Designing a minibinder against a Caulobacter Knr4/Smi1-like protein

The target, a Knr4/Smi1-like domain-containing protein from Caulobacter: MSEFDDLMSAKGNGSPIDQLTTGPVIGIDEYKPGKEIIPQSYVDFITNIGHGTIGDDALKLYDGLVDPREIFDFEPEWSNHVALFGDNMSGVLFGFDTRTGSVVEIDAYGALKAARPSNFPDFIRTALSQLSTL

The starting binder, a 67-residue minibinder: SRYRYERLKRYPPFLIMMKIIQKVGNLTDEEFAEPKAKRSALVKEKEAKGIELTDEIIDEIVEEVLQ

A model of the two together, with the target as the first chain:
């Protein structure tokens, strides 16, 4: 809650996040604490700021985490330890490496790389700032 | 067991662009602008008509964007 107080204060005031819908992270209970690391900052973001589409089809945040096997016709090696949380609506998926809680990016061919920055608060703030008219 | 997000709500714009990239390769931001706009317009049109974005409809949108 407190980590994103500035974003929460900006919501409703012409911010890119105005159109997001707050709510619980659907299905979060299926991820085992201590074995599958999902950042609390992500849960707090969806709960207090929301999910949905940001900008003119620039970024999409899901209302819950997605199994990568639902998206690709093949089974990537990393699929057992990645939980997807969004995409840039332009061919890049965003997810958490559930072994570390770090943000990863997956391209249209299923190639995985670490995001920069790889912690969710810095990642999402960077993504929001890159929407240029913020 | 694992949470599943409704395909129509989270995936269709991504899946369309993924399939375009897989067919023609990565594009620059400038090159993506028109395909993204066409994709968004076609998706909105289908949704306004109540048409479900099945795999077949998604593939049709991909081909129309690439024309």
């Amino acid at each position: 809650m407190s980590e994103f107080d500035d974003l929460m204060s900006a919501k409703g005031n012409g911010s890119p996040i105005d159109q997001l819908t707050t709510g619980p992270v659907i299905g979060i209970d299926e991820y085992k604490p201590g074995k599958e690391i999902i950042p609390q900052s992500y849960v707090d973001f969806i709960t207090n700021i929301g999910h949905g589409t940001i900008g003119d089809d620039a970024l999409k945040l899901y209302d819950g985490l997605v199994d990568p096997r639902e998206i690709f016709d093949f089974e990537p090696e990393w699929s057992n330890h990645v939980a997807l949380f969004g995409d840039n609506m332009s061919g890049v998926l965003f997810g958490f490496d559930t072994r570390t809680g770090s943000v990863v990016e997956i391209d249209a061919y299923g190639a995985l790389k670490a995001a920069r920055p790889s912690n969710f608060p810095d990642f999402i703030r960077t993504a929001l700032s890159q929407l240029s008219t913020l | 067991s694992r949470y599943r997000y409704e395909r129509l709500k989270r995936y269709p714009p991504f899946l369309i662009m993924m399939k375009i990239i897989q067919k023609v390769g990565n594009l620059t931001d400038e090159e993506f602008a028109e395909p993204k706009a066409k994709r968004s317009a076609l998706v909105k049109e289908k949704e306004a008509k109540g048409i479900e974005l099945t795999d077949e409809i998604i593939d049709e949108i991909v081909e129309e964007v690439l024309q």

The site on the target was mostly loops, with E70 and I71 contributed by a helix and D87, L93 and D107 by strands. The binder's first helix ran from target Y62 and V66, across G91 and L93, to A108 and Y109. Its second helix made hydrogen bonds to target D57, M89 and S90.

All structures and binding outcomes here were computed by a model, not measured. Each round made substitutions in the binder, starting from the best design so far and being compared with it.

Round 1. With I21V and K36E, predicted affinity fell sharply. Binder I21 had packed against target A108 and Y109, while binder K36 had hydrogen-bonded to target S90 and the D57 backbone. The variant could not be placed reliably. A shorter side chain at 21 or an acid near target D57 could each have hurt.

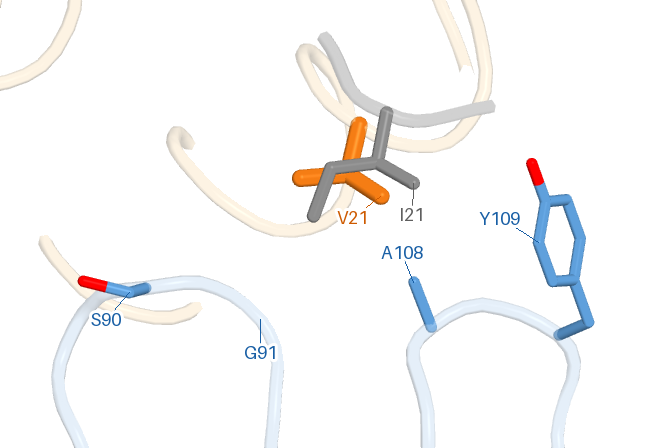
I21V near target A108 and Y109, with the variant overlaid on the earlier pose (old side chain gray, new orange, target residues blue). Dashes in these pictures mark polar contacts in a single prediction; the text follows the consensus of the predictions, so the two can differ.

Round 2. F14M with R39L ranked worse. Binder F14 had rested on target D87 and G91 through L93, and binder R39 had hydrogen-bonded to the target M89 backbone. Leucine's side chain cannot make that bond, but without a dependable pose the cause stayed uncertain.

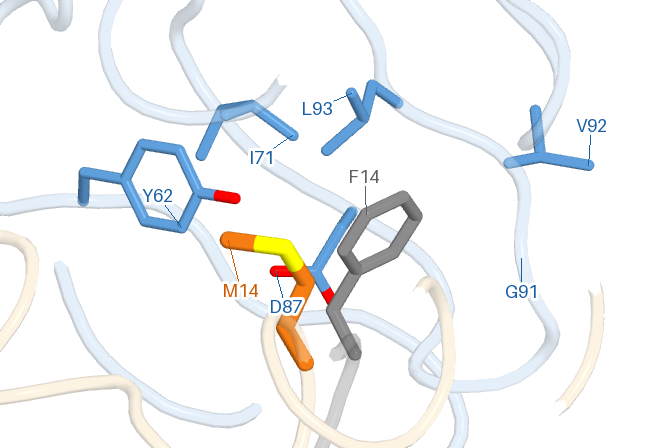
F14M among target I71, D87, G91, V92 and L93.

Round 3. Computed binding went down with Y3R and I21V. Binder Y3 had only grazed the target, and the variant's placement was again uncertain. I21V had now appeared in two losses, suggesting that isoleucine's extra carbon helped against target A108 and Y109, though it was never tested alone.

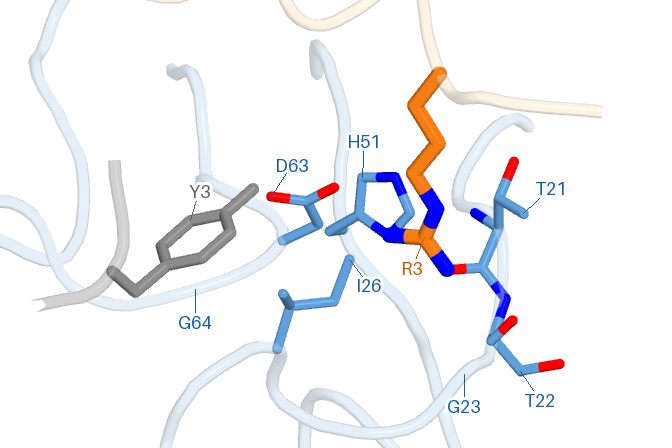
Y3R near target I26, D63 and G64, with the variant overlaid on the earlier pose.

Round 4. K23E was inferior by the score. Binder K23, in the first helix, had no lasting contact with the target, and the variant had no trustworthy pose. Charge reversal near an acidic target may have mattered, but contacts offered no explanation.

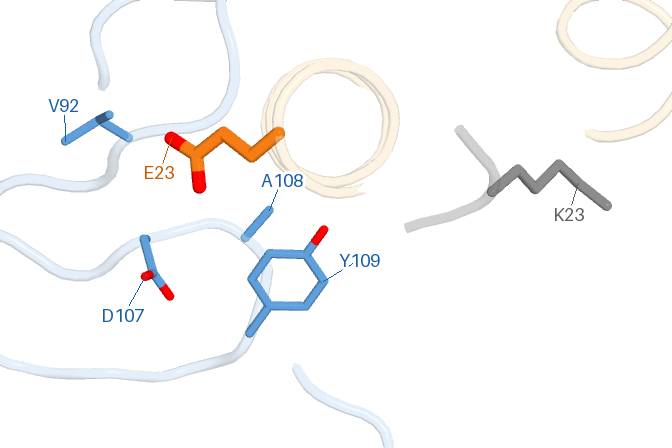
K23E near target D107, A108 and Y109, with the variant overlaid on the earlier pose.

Round 5. F14V with L53I ranked better, and both were carried forward. Binder V14 kept target D87, G91 and L93 and traded V92 for M89. Binder M18 gained packing on target G91 and L93, and binder K36 on target D57. The smaller side chain may have let the helix settle closer, although a contribution from I53, off the interface, could not be excluded.

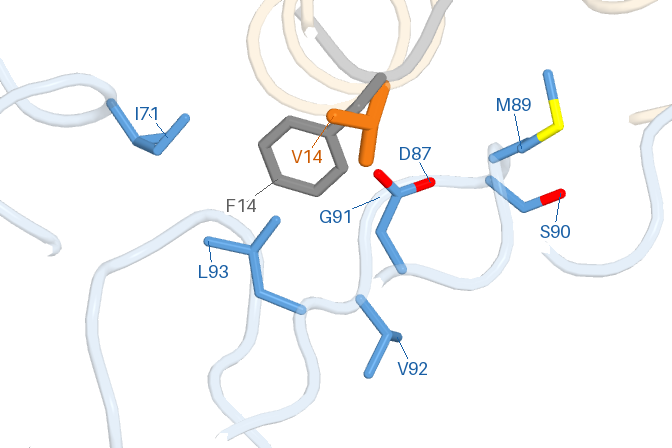
F14V beside target D87, M89, G91 and L93.

Round 6. Predicted affinity fell with M18V and Q22W. Binder M18 had reached target I71, F72, G91, L93 and A108, whereas valine reached only A108. Binder W22 preserved the hydrogen bond to the target A108 backbone and added packing on Y109. The poorly filled hydrophobic patch seemed the likelier cause.

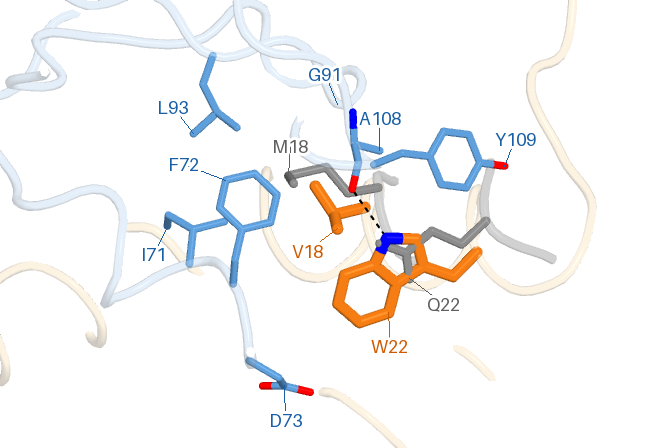
M18V and Q22W near target I71, F72, L93, A108 and Y109.

Round 7. The pair F32V and T54D was superior by the score and joined the best design so far. Binder position 32, in the second helix, only brushed target S90 before and after, and loop position 54 stayed off the interface. The contacts did not explain the gain.

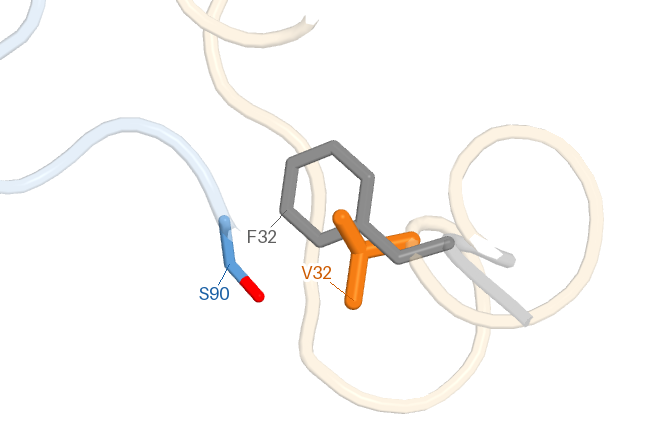
F32V beside target S90.

Round 8. V14F with N26V ranked far lower. Binder F14 regained target V92 and lost M89, while loop position 26 still just skimmed target Y109. The pose moved, and despite new contacts near the binder's N-terminus, the salt bridge from binder R10 to target D63 broke. Binder Y11 also left target I71, and binder M18 left target G91. The bulky ring plausibly displaced the helix.

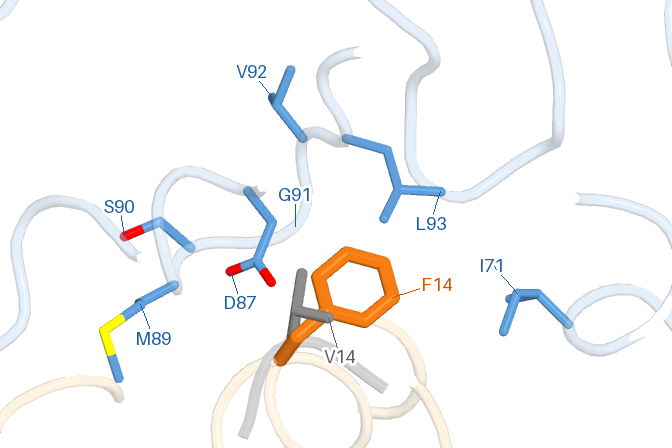
V14F among target D87, M89, G91, V92 and L93.

Round 9. P35Y left computed binding about level and was not kept. Neither residue at this position in the binder's second helix held a contact with the target. The salt bridge from binder R10 to target D63 disappeared at no evident cost.

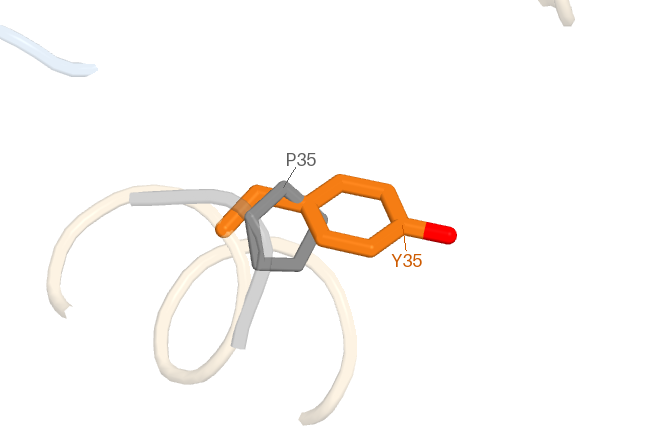
P35Y, with no target residue close enough to draw.

Round 10. Y11F and V14A together ranked lower. Binder F11 packed on target Y62, V66 and I71 as tyrosine had, but binder A14 kept only target D87, losing M89, G91 and L93. Alanine was probably too small, though the missing hydroxyl at 11 may also have counted.

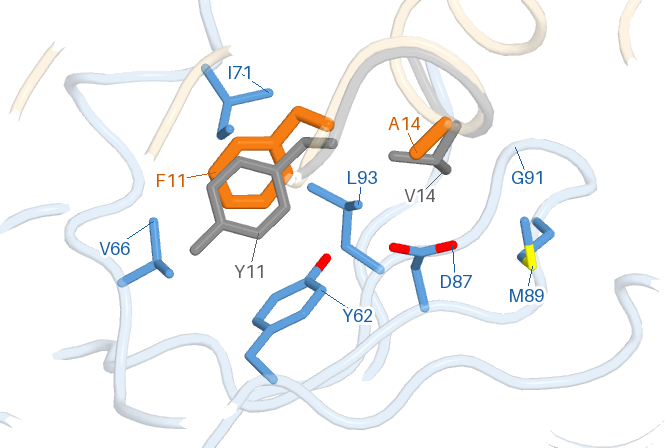
V14A and Y11F near target Y62, V66, I71, D87 and L93.

Round 11. Predicted affinity rose with P12E, which was carried forward. Neither residue made a steady target contact, but binder K9 gained a backbone hydrogen bond to target K60, and binder Y11 a hydrogen bond to target E70. Removing a rigid proline from the first helix may have let its neighbors align better.

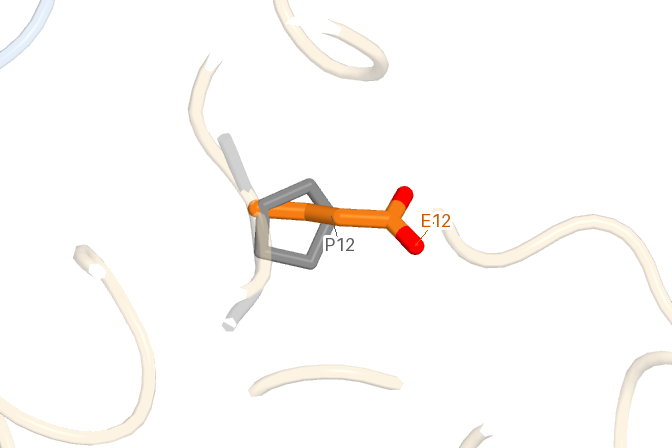
P12E, with no target residue within drawing range.

Round 12. For K9I with M18V, computed binding went down. Binder I9 lost the backbone bond to target K60, and binder V18 again reached only target A108. Gains elsewhere, including a salt bridge from binder R4 to target E70, did not compensate. This second loss with valine at 18 suggested that the position needed reach.

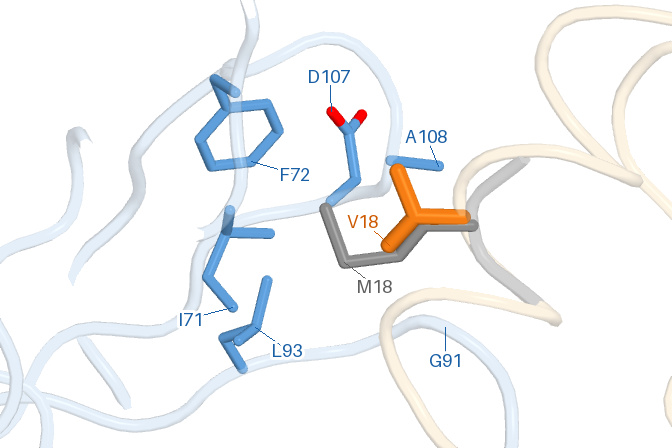
M18V facing target I71, F72, L93 and A108.

Round 13. M17E ranked far worse. Glutamate still packed on target S90 and added G91, but hydrogen bonds from binder Y11 to target E70 and from binder R39 to the target M89 backbone were lost, as was packing of binder V14 on M89. A carboxylate pressed against this loop probably shed water without finding a charged partner.

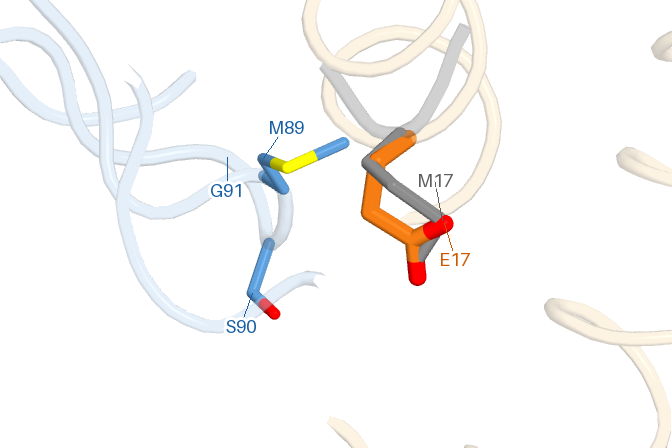
M17E against target M89, S90 and G91.

Round 14. R2P with K23R ranked about the same, and neither was retained. Neither binder position held a steady target contact before or after, although binder R4 gained a salt bridge to target E70. Unlike glutamate, arginine preserved the positive charge at 23, which may be why it was tolerated.

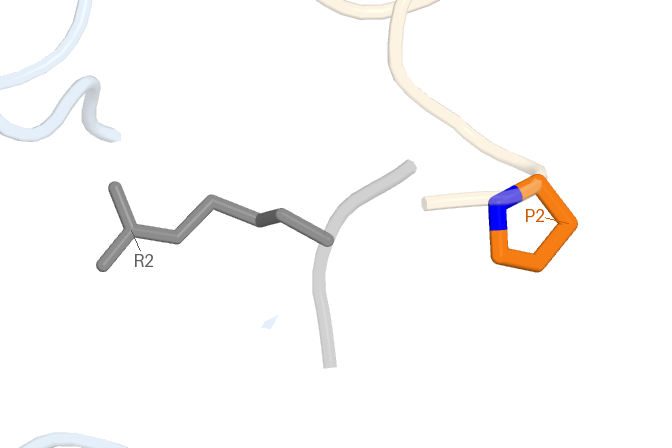
R2P, with the old binder overlaid on the new pose and no target residue near enough to draw.

Round 15. The R10T and M18F variant was inferior by the score. Binder T10 kept the backbone bond to target K60 and packing on Y62, but lost G64 and the D63 salt bridge. Binder F18 covered methionine's patch plus target D107, while binder V14 slipped off target M89 and binder Q22 stopped packing on target A108. Either the shortened side chain at 10 or crowding by the ring could have been responsible.

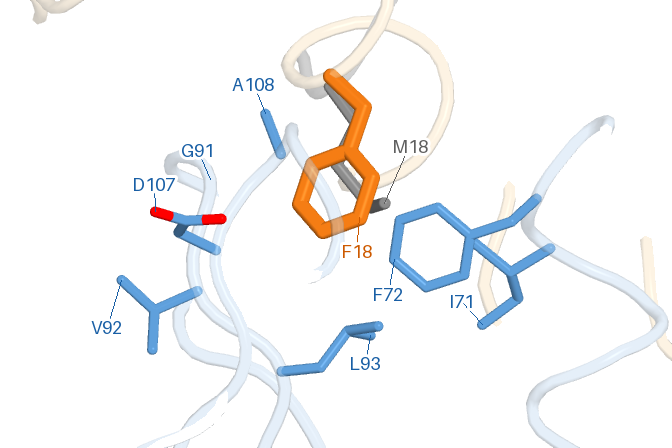
M18F among target I71, F72, L93, D107 and A108.

Round 16. V14F and V32F, both reversions, sent predicted affinity steeply down. Binder F14 touched target I71 and V92 but lost M89, and binder M18 lost target G91 and L93. Binder F32 remained marginal to target S90. As in round 8, the ring at 14 appeared to keep M18 from seating, though the reversion at 32 may have shared the blame.

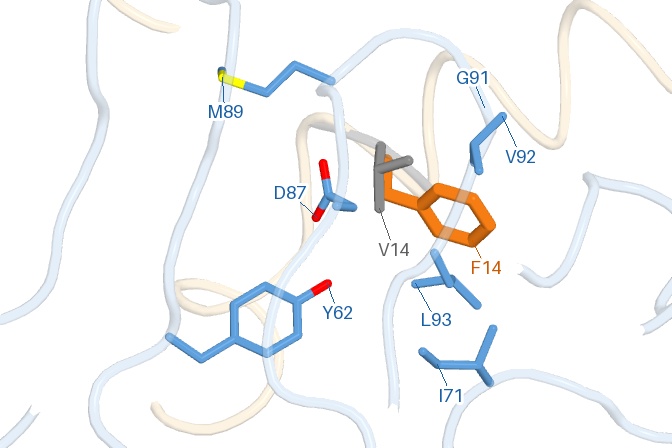
V14F near target I71, D87, G91, V92 and L93.

Round 17. R4K with Y11N ranked lower. Binder position 4 stayed at the fringe of target E70. Binder N11 hydrogen-bonded to target Y62 and kept I71, but gave up packing on Y62 and V66 and the bond to E70. Binder R7 lost its salt bridge to target E70, and binder K9 its bond to target K60. The aromatic ring had probably anchored this end of the helix.

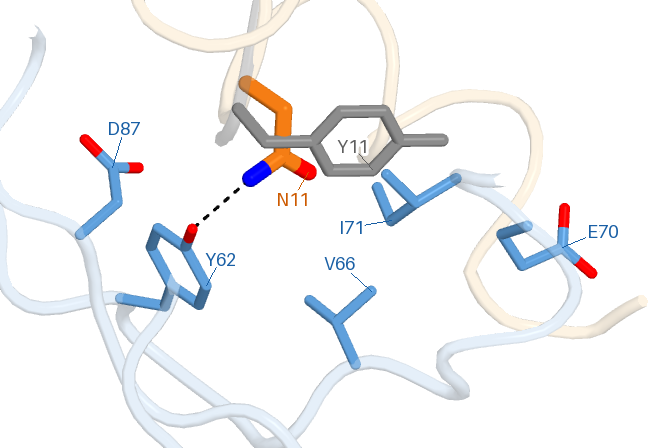
Y11N among target Y62, V66, E70 and I71.

Round 18. N26Y made no clear difference to computed binding and was not adopted. Binder N26 had hardly reached target Y109, whereas tyrosine packed on Y109 and D107 and hydrogen-bonded to D107. Added contacts did not guarantee a better rank.

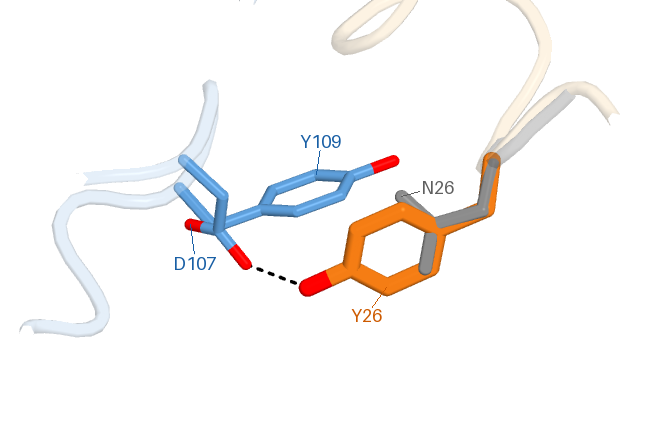
N26Y beside target D107 and Y109.

The overall best design came from round 11 and carried P12E, F14V, F32V, L53I and T54D. It ranked far above the start, with a confidently predicted interface.

Its sequence: SRYRYERLKRYEPVLIMMKIIQKVGNLTDEEVAEPKAKRSALVKEKEAKGIEIDDEIIDEIVEEVLQ

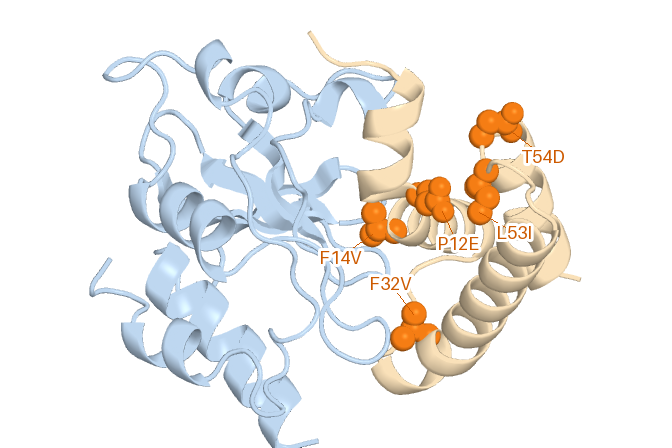
The final complex, with the target pale blue, the binder pale orange and side chains that differ from the start as orange spheres.

The predictions favored a first helix whose side chains fitted the target closely. At binder position 14, facing target D87, M89, G91 and L93, designs with valine beat those with phenylalanine or alanine. At 18, long, flexible methionine suited the patch around target I71, F72 and L93. Tyrosine at 11 served target Y62, V66, I71 and E70, and isoleucine at 21 covered target A108 and Y109. Most of these preferences came from paired substitutions and remained inferences.

Around that core, the favored design kept polar partners: binder R7 for target E70, R10 for target D63, Q22 for the target A108 backbone, K36 and S40 for target D57, and R39 for the target M89 backbone. Single substitutions gave the clearest guidance: the predictions favored glutamate over proline at binder position 12, and argued against it at 23 and especially at 17, where uncharged methionine lay against target S90.